# Substitutions at the interface of a nanobody and a MoaD/ThiS family protein

The target is a MoaD/ThiS family protein from Thermoprotei, a member of a group of small sulfur carriers with a ubiquitin-like fold.

Target sequence: MTLIKFYGYYREKIGENSIEVRGAYTLQELLEKLKEELKEKKEILFEDGKLKRNILLAVNDDLVSLDNIAEVYISDKDTVSIMPLPSGG

The binder is a nanobody (VHH) with this starting sequence: QVQLQESGGGLVQAGGSLRLSCAASGTSLIPILDGWYRQAPGKEREFVATITSRGYTEYADSVKGRFTISRDNAKNTVYLQMNSLKPEDTAVYYCAVLLSVSRYTAYWGQGTQVTVSS

This is the structural model for those sequences.
Amino acid sequence: MTLIKFYGYYREKIGENSIEVRGAYTLQELLEKLKEELKEKKEILFEDGKLKRNILLAVNDDLVSLDNIAEVYISDKDTVSIMPLPSGG
Amino acid sequence: QVQLQESGGGLVQAGGSLRLSCAASGTSLIPILDGWYRQAPGKEREFVATITSRGYTEYADSVKGRFTISRDNAKNTVYLQMNSLKPEDTAVYYCAVLLSVSRYTAYWGQGTQVTVSS
């Protein structure tokens, strides 16, 4: 299972520190499964079926481009982090 | 102790250009994310541009094609090249960095004023 961790505002609004997802081989597949898992809470992260552009997305310690998610491969040993952009105060 | 210092702000006529710099000190780490944000009087601080340690950039729609973010890792400095400036670009510009995913804490500069006259 791939571990998805939520930070800051997203952790607070979703009400979970993390969610485990299996059967995804790319970030795009992982995010589609996450959307299904979140049900009505998906609007916290998704807009028009796509991840919101102000989200920081990381695999382990590496931030990834939201334009590359179909090309980013993941394993059951990876941690995917969902973080807000820094807010100025 | 990480410290950020912005420079390069000032008064410029519409259509002009400015280059902002943000020098980081107190760390030898290359941030996973550098960003520029701005706040106009009476408005919320808004995202302008970000660059990741791998070089991926993102821009607010209002600045795409006019602004360019870049980074000099040897100087631990991030830049914002602002071209074709408009009066609505008038704001205090702040830089911010994230050093790591596991310790999700942003460090902020004190800001530099950019004023674009019509």

The site on the target combines strand residues, including Tyr7, Leu56 and Met83, with a loop running from Asn60 to Ser65 and a C-terminal tail from Leu85 to Gly88. The starting nanobody meets the loop mainly through CDR1 and CDR2, while CDR3 and the framework surround the tail. Both chains are numbered sequentially, without an antibody numbering scheme.

All structures and effects described here are computational predictions, and none has been confirmed by experiment. Each variant is built from and compared with the baseline, the best design up to that point.

1. L33G/R54E/Y56W replaces binder Leu33, which touches target Leu56, Leu63 and Pro86; Arg54, which forms a salt bridge with target Asp62; and Tyr56, which rests against target Ser65. The combination is expected to reduce affinity greatly. No reliable binding arrangement emerges. Glycine removes a hydrophobic side chain and glutamate puts an acid near an acid, so either could contribute.

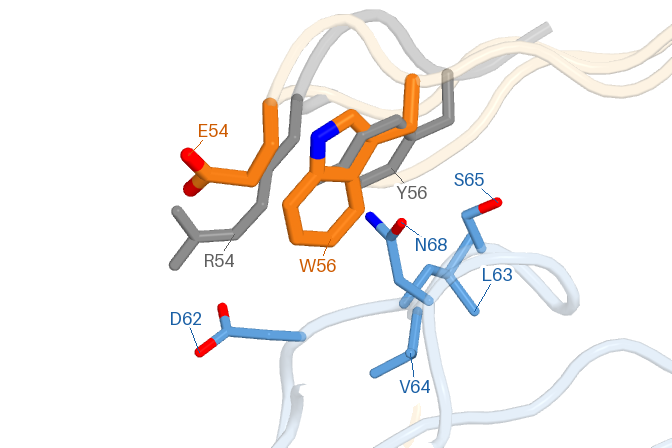
Y56W and R54E beside target Asp62, Leu63 and Ser65, with old side chains in gray, new ones in orange and target residues in blue. Here and below, any dashes link polar atoms that lie close in one sampled model; a bond that most other predictions lack is treated as absent in the text.

2. L33K/Y56W again alters the leucine facing target Leu56, Leu63 and Pro86 and the tyrosine beside target Ser65. A large reduction in affinity is expected, and the binder cannot be placed with confidence. Burying a charged lysine among nonpolar groups is probably costly, although its effect cannot be separated from that of the tryptophan.

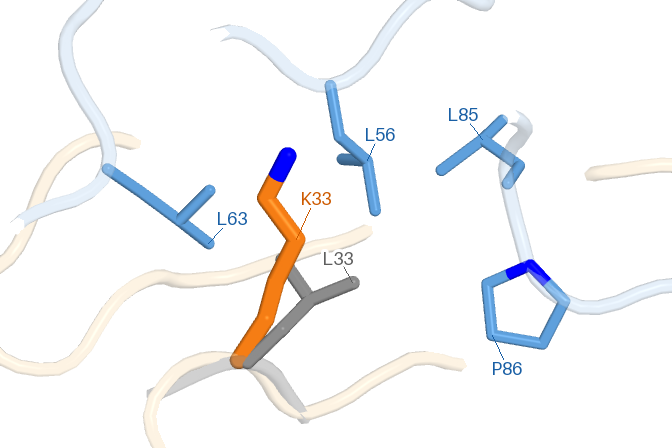
L33K, overlaid on the baseline pose, near target Leu56, Leu63, Leu85 and Pro86.

3. T52W/R54K/L98F changes the binder residues that contact target Leu63, Asp62 and Pro86, respectively. This variant is expected to reduce affinity. Its modelled position is too uncertain to identify a cause. Lysine keeps the positive charge of arginine, though it lacks the guanidinium group that pairs well with a carboxylate.

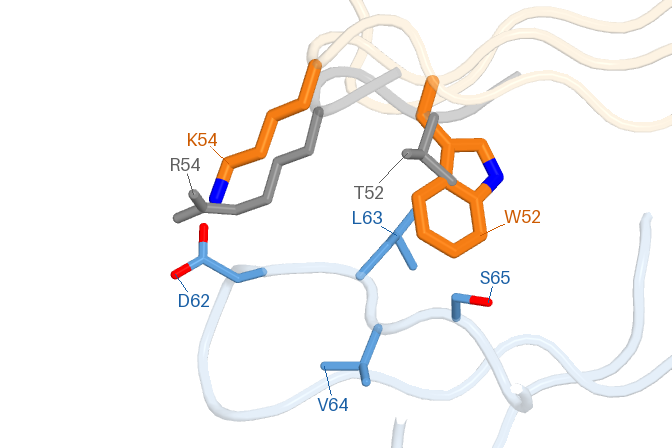
T52W and R54K with the target loop from Asp62 to Ser65.

4. L33V/T50I shortens the leucine lying against target Leu56, Leu63 and Pro86 and replaces a threonine that only grazes target Leu85. Reduced affinity is predicted. Binder Ile50 now makes fuller contact with target Leu85, but Val33 reaches only target Leu56. The coverage lost at position 33 plausibly outweighs the gain at position 50.

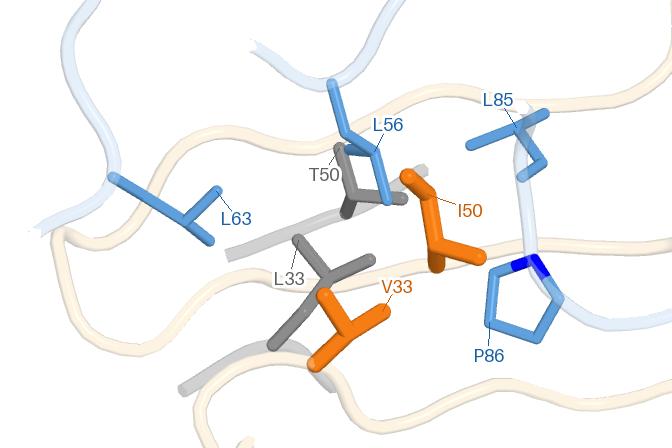
L33V and T50I with target Leu56, Leu63, Leu85 and Pro86.

5. T50N/A106I exchanges the same threonine near target Leu85 and an alanine that touches target Pro86. Together they are expected to reduce affinity. The new residues keep similar contacts, but binder Phe47 loses target Leu85 and binder Trp108 loses target Ser87. The bulkier isoleucine may shift the tail away from the framework.

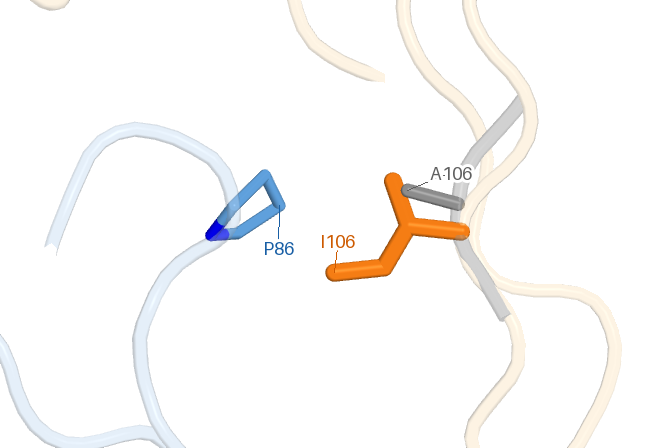
A106I beside target Pro86.

6. D34S/E58N/L98I replaces binder Asp34, which has no persistent target contact; Glu58, which pairs with target Arg53 but lies near target Asp67; and Leu98, which touches target Pro86. Predicted affinity is essentially unchanged, so the baseline stays. Binder Ile98 keeps the proline contact, while Asn58 only brushes target Arg53. That arginine now pairs with the binder's own Asp61 and lies near binder Lys64, suggesting that the electrostatic changes roughly cancel.

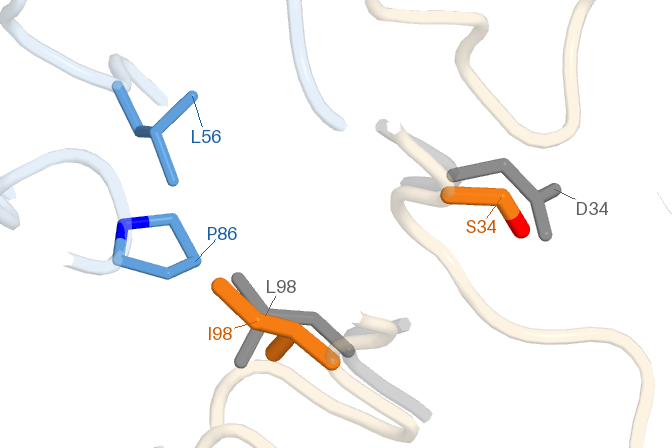
L98I and D34S with target Leu56 and Pro86.

7. Y56W/L98F/S102A enlarges the residues touching target Ser65 and Pro86 and trims a serine in marginal contact with target Asp61. The set is expected to reduce affinity sharply, and it yields no dependable pose. Crowding by the larger rings is possible, but there are no reliable contacts to test that idea against.

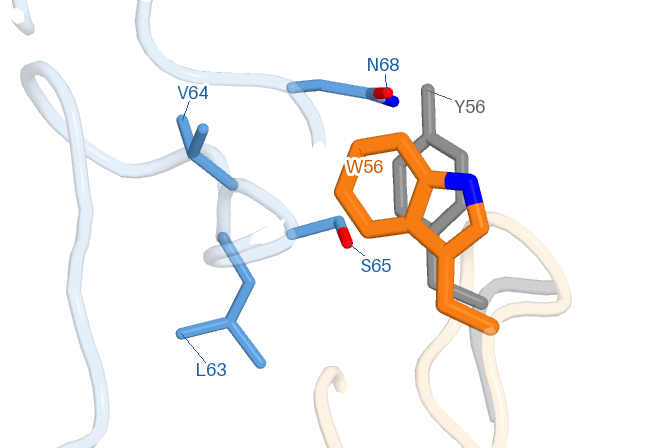
Y56W near target Leu63, Val64, Ser65 and Asn68.

8. L98W/V101F places aromatic rings in CDR3, where leucine meets target Pro86 and valine meets target Asp61 and Met83. Here the expected reduction in affinity is large. The prediction does not settle on a binding mode, perhaps because one or both rings exceed the space available between CDR3 and the target.

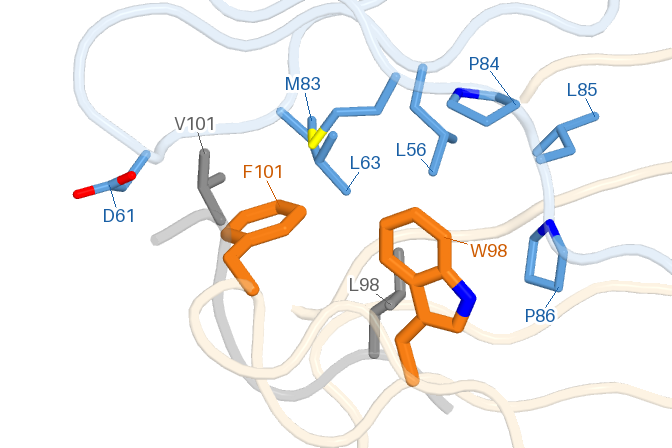
V101F and L98W with target residues including Asp61, Met83 and Pro86.

9. T52Y/R54F replaces the threonine against target Leu63 and the arginine paired with target Asp62. The pair is expected to reduce affinity. Binder Tyr52 reaches target Leu56, and Phe54 lies along target Leu63, Val64 and Ser65. However, the salt bridge disappears, binder Leu33 loses target Leu63, and binder Phe47 loses target Leu85. The new aromatic contacts apparently fail to repay these losses.

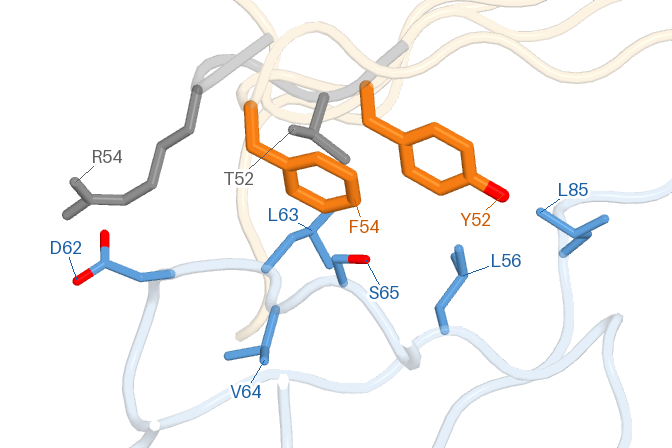
R54F and T52Y with target Leu56, Leu85 and the loop from Asp62 to Ser65.

10. I32L/Y56D/Y104K alters the residues touching target Leu63 and Ser65, together with binder Tyr104, which contacts target Tyr7, Met83 and Pro84 and hydrogen-bonds to the backbone of that proline. Greatly reduced affinity is expected. No trustworthy complex is obtained. Exchanging aromatic rings for charged groups may sacrifice packing while raising the cost of shedding water.

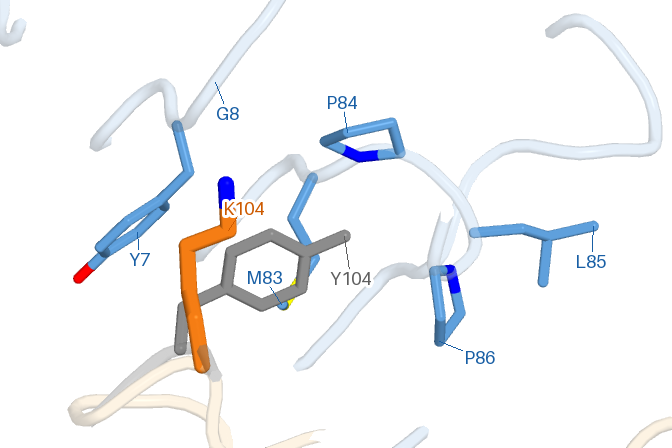
Y104K near target Tyr7, Met83 and Pro84.

11. T52W/Y56W/L98G introduces tryptophans at the positions facing target Leu63 and Ser65 and removes the side chain against target Pro86. These substitutions are expected to reduce affinity markedly, leaving the binder's placement unresolved. Glycine could leave a cavity beside the proline. Y56W also recurs among the large losses, although always with other changes.

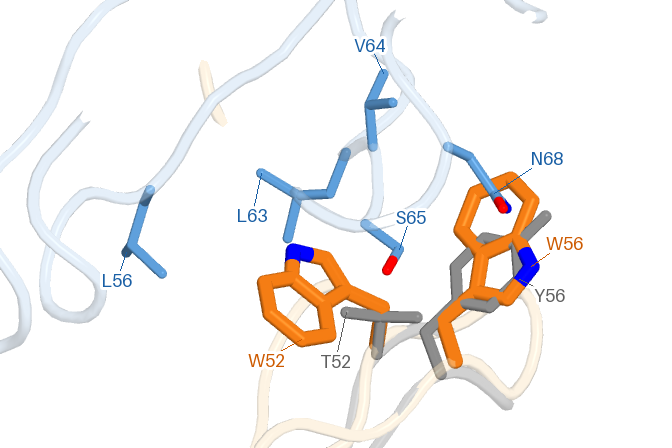
Y56W and T52W with target Leu56, Leu63, Val64 and Ser65.

12. I32L/L98R changes the isoleucine on target Leu63 and the leucine on target Pro86. Little change in affinity is expected, and the starting design remains the baseline. Both contacts persist. Binder Arg98 gains a hydrogen bond to the backbone of target Pro84 as binder Tyr104 loses its own, which may amount to an even exchange.

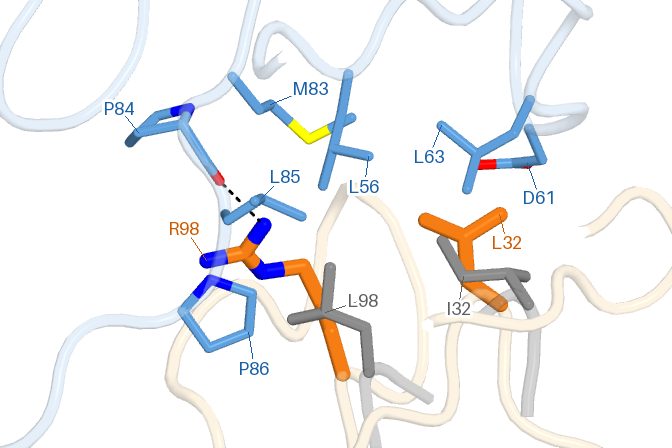
L98R and I32L with target residues including Leu63, Pro84 and Pro86.

13. T52W/L98I/Y104P replaces the threonine on target Leu63, the leucine on target Pro86, and the tyrosine that engages target Tyr7, Met83 and Pro84. This variant is expected to enhance affinity, and all three substitutions enter the baseline. Binder Trp52 spans target Leu63, Val64 and Ser65, Ile98 retains target Pro86, and Pro104 retains target Tyr7 and Met83. The backbone hydrogen bond is lost, as are the salt bridge of binder Glu58 and close contacts from binder Phe47 and Tyr56. Broader coverage of the loop and a stiffer CDR3 may compensate, but no single substitution can take the credit.

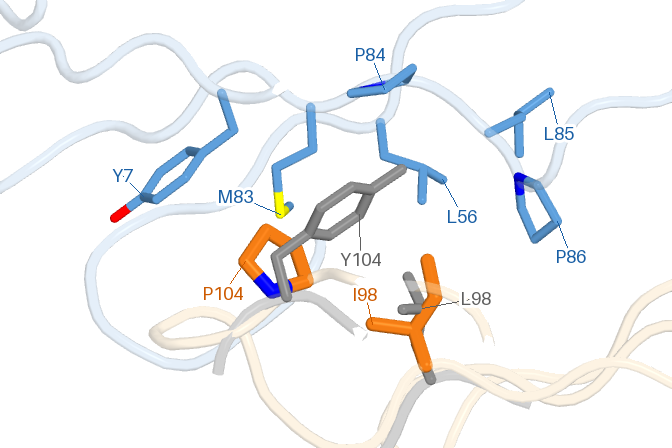
Y104P and L98I with target Tyr7, Met83, Pro84 and Pro86.

14. L33F/R54Y/A106P changes the leucine against target Leu56, Leu63 and Pro86, the arginine paired with target Asp62, and the alanine on target Pro86. Relative to the new baseline, reduced affinity is expected. Binder Phe33 gains target Leu85 but gives up Leu63, while binder Pro106 keeps the proline contact. Binder Tyr54 covers target Leu63 through Ser65, and Trp52 shifts from target Val64 and Ser65 toward Leu56. Loss of the salt bridge and competition between the rings are plausible causes.

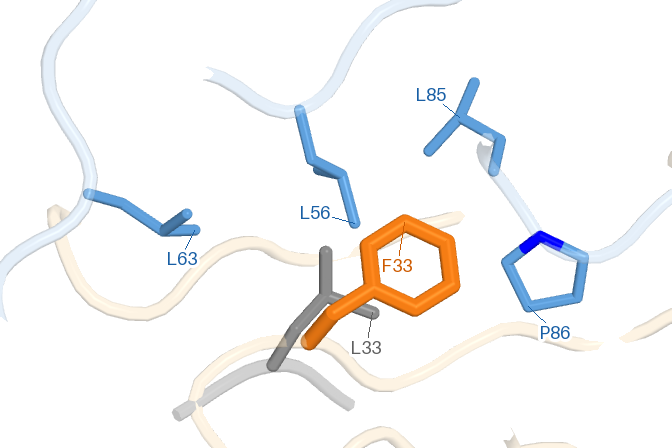
L33F among target Leu56, Leu63, Leu85 and Pro86.

15. I32R/Y56M/S102P replaces the isoleucine touching target Leu63 and two residues that now only skim target Ser65 and Tyr7, respectively. The prediction is a steep reduction in affinity, without a well-defined complex. A charge beside the target leucine, a missing aromatic ring or a distorted CDR3 could each be responsible.

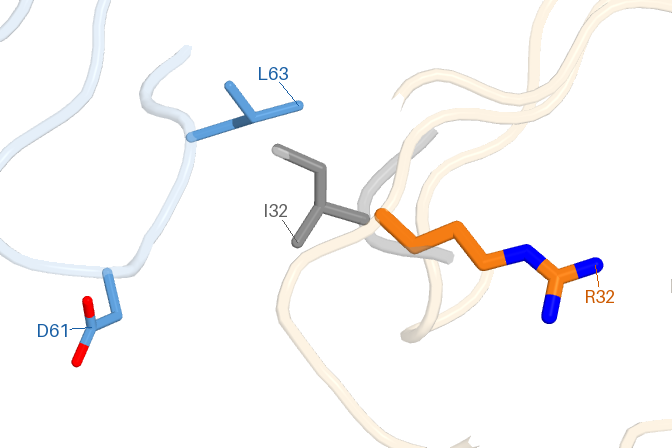
I32R, overlaid on the baseline pose, near target Asp61 and Leu63.

16. S28T/L33Y alters a serine with no lasting target contact and the leucine against target Leu56, Leu63 and Pro86. Enhanced affinity is expected, and both substitutions are carried forward. Binder Tyr33 keeps the leucine's partners and adds target Leu85, although binder Arg45 loses target Gly88. Because binder Thr28 still makes no regular contact, the ring bridging loop and tail is the likelier explanation, though it is not tested alone.

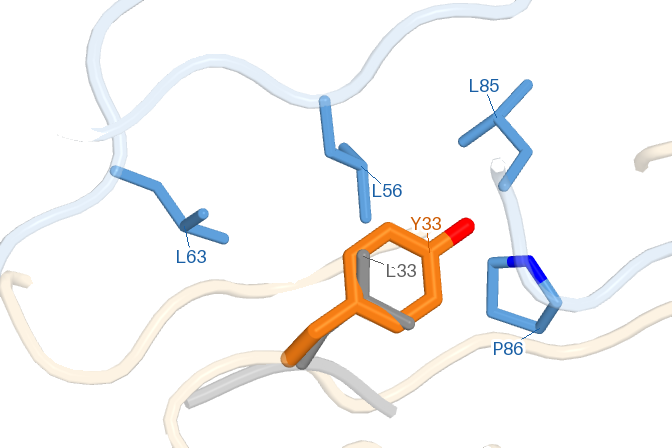
L33Y among target Leu56, Leu63, Leu85 and Pro86.

17. W52V/R54H replaces the tryptophan lying across target Leu63, Val64 and Ser65 and the arginine paired with target Asp62. The two are expected to reduce affinity greatly. Binder Val52 touches only target Leu63, and His54 contacts the same residue and hydrogen-bonds to its backbone. Binder Tyr33 and Tyr56 lose target Leu63 and Ser65, respectively. The new hydrogen bond seems a poor substitute for the salt bridge and the broad indole surface.

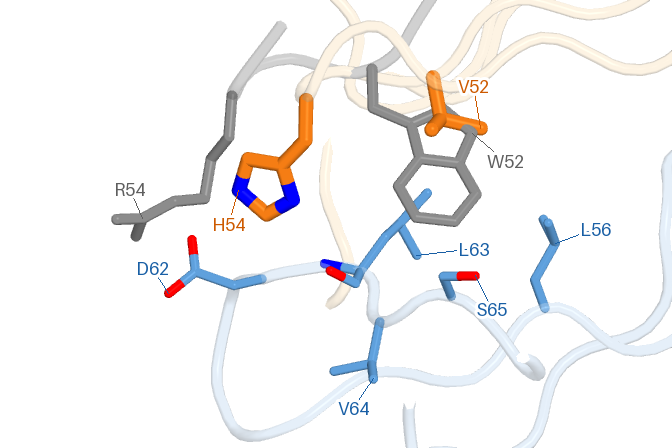
W52V and R54H with target Leu56 and the loop from Asp62 to Ser65.

18. Y33L/W52T restores the starting residues where tyrosine contacts target Leu56, Leu63, Leu85 and Pro86 and tryptophan covers target Leu63 through Ser65. The reversion is expected to reduce affinity. Binder Leu33 falls short of target Leu85, and Thr52 reaches only target Leu63. Earlier contacts from binder Arg45, Phe47 and Glu58 return, which suggests that the aromatic pair is worth more than those interactions.

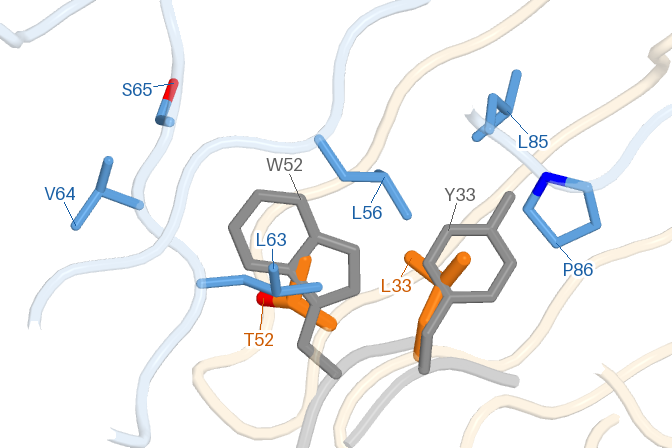
Y33L and W52T with target Leu56, Leu63 to Ser65, Leu85 and Pro86.

The best design overall is variant 16, which carries S28T/L33Y/T52W/L98I/Y104P. It is expected to enhance affinity greatly over the starting nanobody, and its interface is predicted with moderate confidence.

Final sequence: QVQLQESGGGLVQAGGSLRLSCAASGTTLIPIYDGWYRQAPGKEREFVATIWSRGYTEYADSVKGRFTISRDNAKNTVYLQMNSLKPEDTAVYYCAVILSVSRPTAYWGQGTQVTVSS

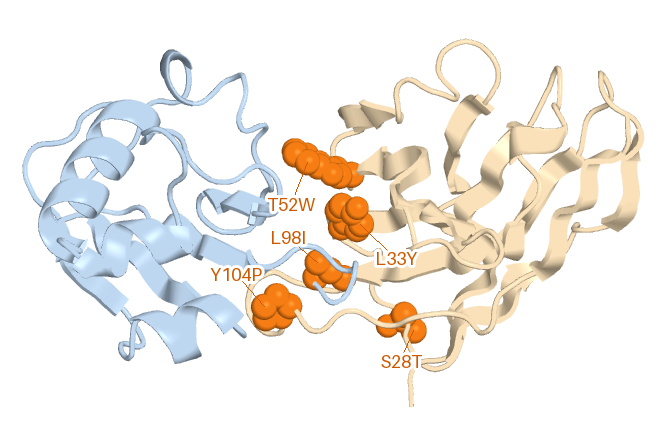
The final complex, with the target in pale blue, the binder in pale orange and side chains that differ from the start as orange spheres.

Against this target, the predictions favor broad aromatic side chains at binder positions 33 and 52: a tyrosine joining target Leu56 and Leu63 to Leu85 and Pro86, and a tryptophan along target Leu63 to Ser65. Beside them, they favor keeping binder Ile32 or a similar aliphatic residue on target Leu63, Arg54 paired with target Asp62, and Tyr56 against target Ser65. Binder Ala96, Ile98 and Ala106 surround target Pro86 together with framework Tyr37 and Trp108, while the compact, nonpolar Val101 and Pro104 cover target Met83. The Glu58 salt bridge and Tyr104 hydrogen bond of the starting binder appear dispensable.

The predictions disfavor variants with a smaller or charged residue at binder position 33, glycine or an aromatic ring at 98, or added bulk at 101 or 106. Every variant that replaces binder Arg54 or Tyr56 is also expected to reduce affinity. Since the substitutions are always made in combination, these preferences remain inferences about the individual positions.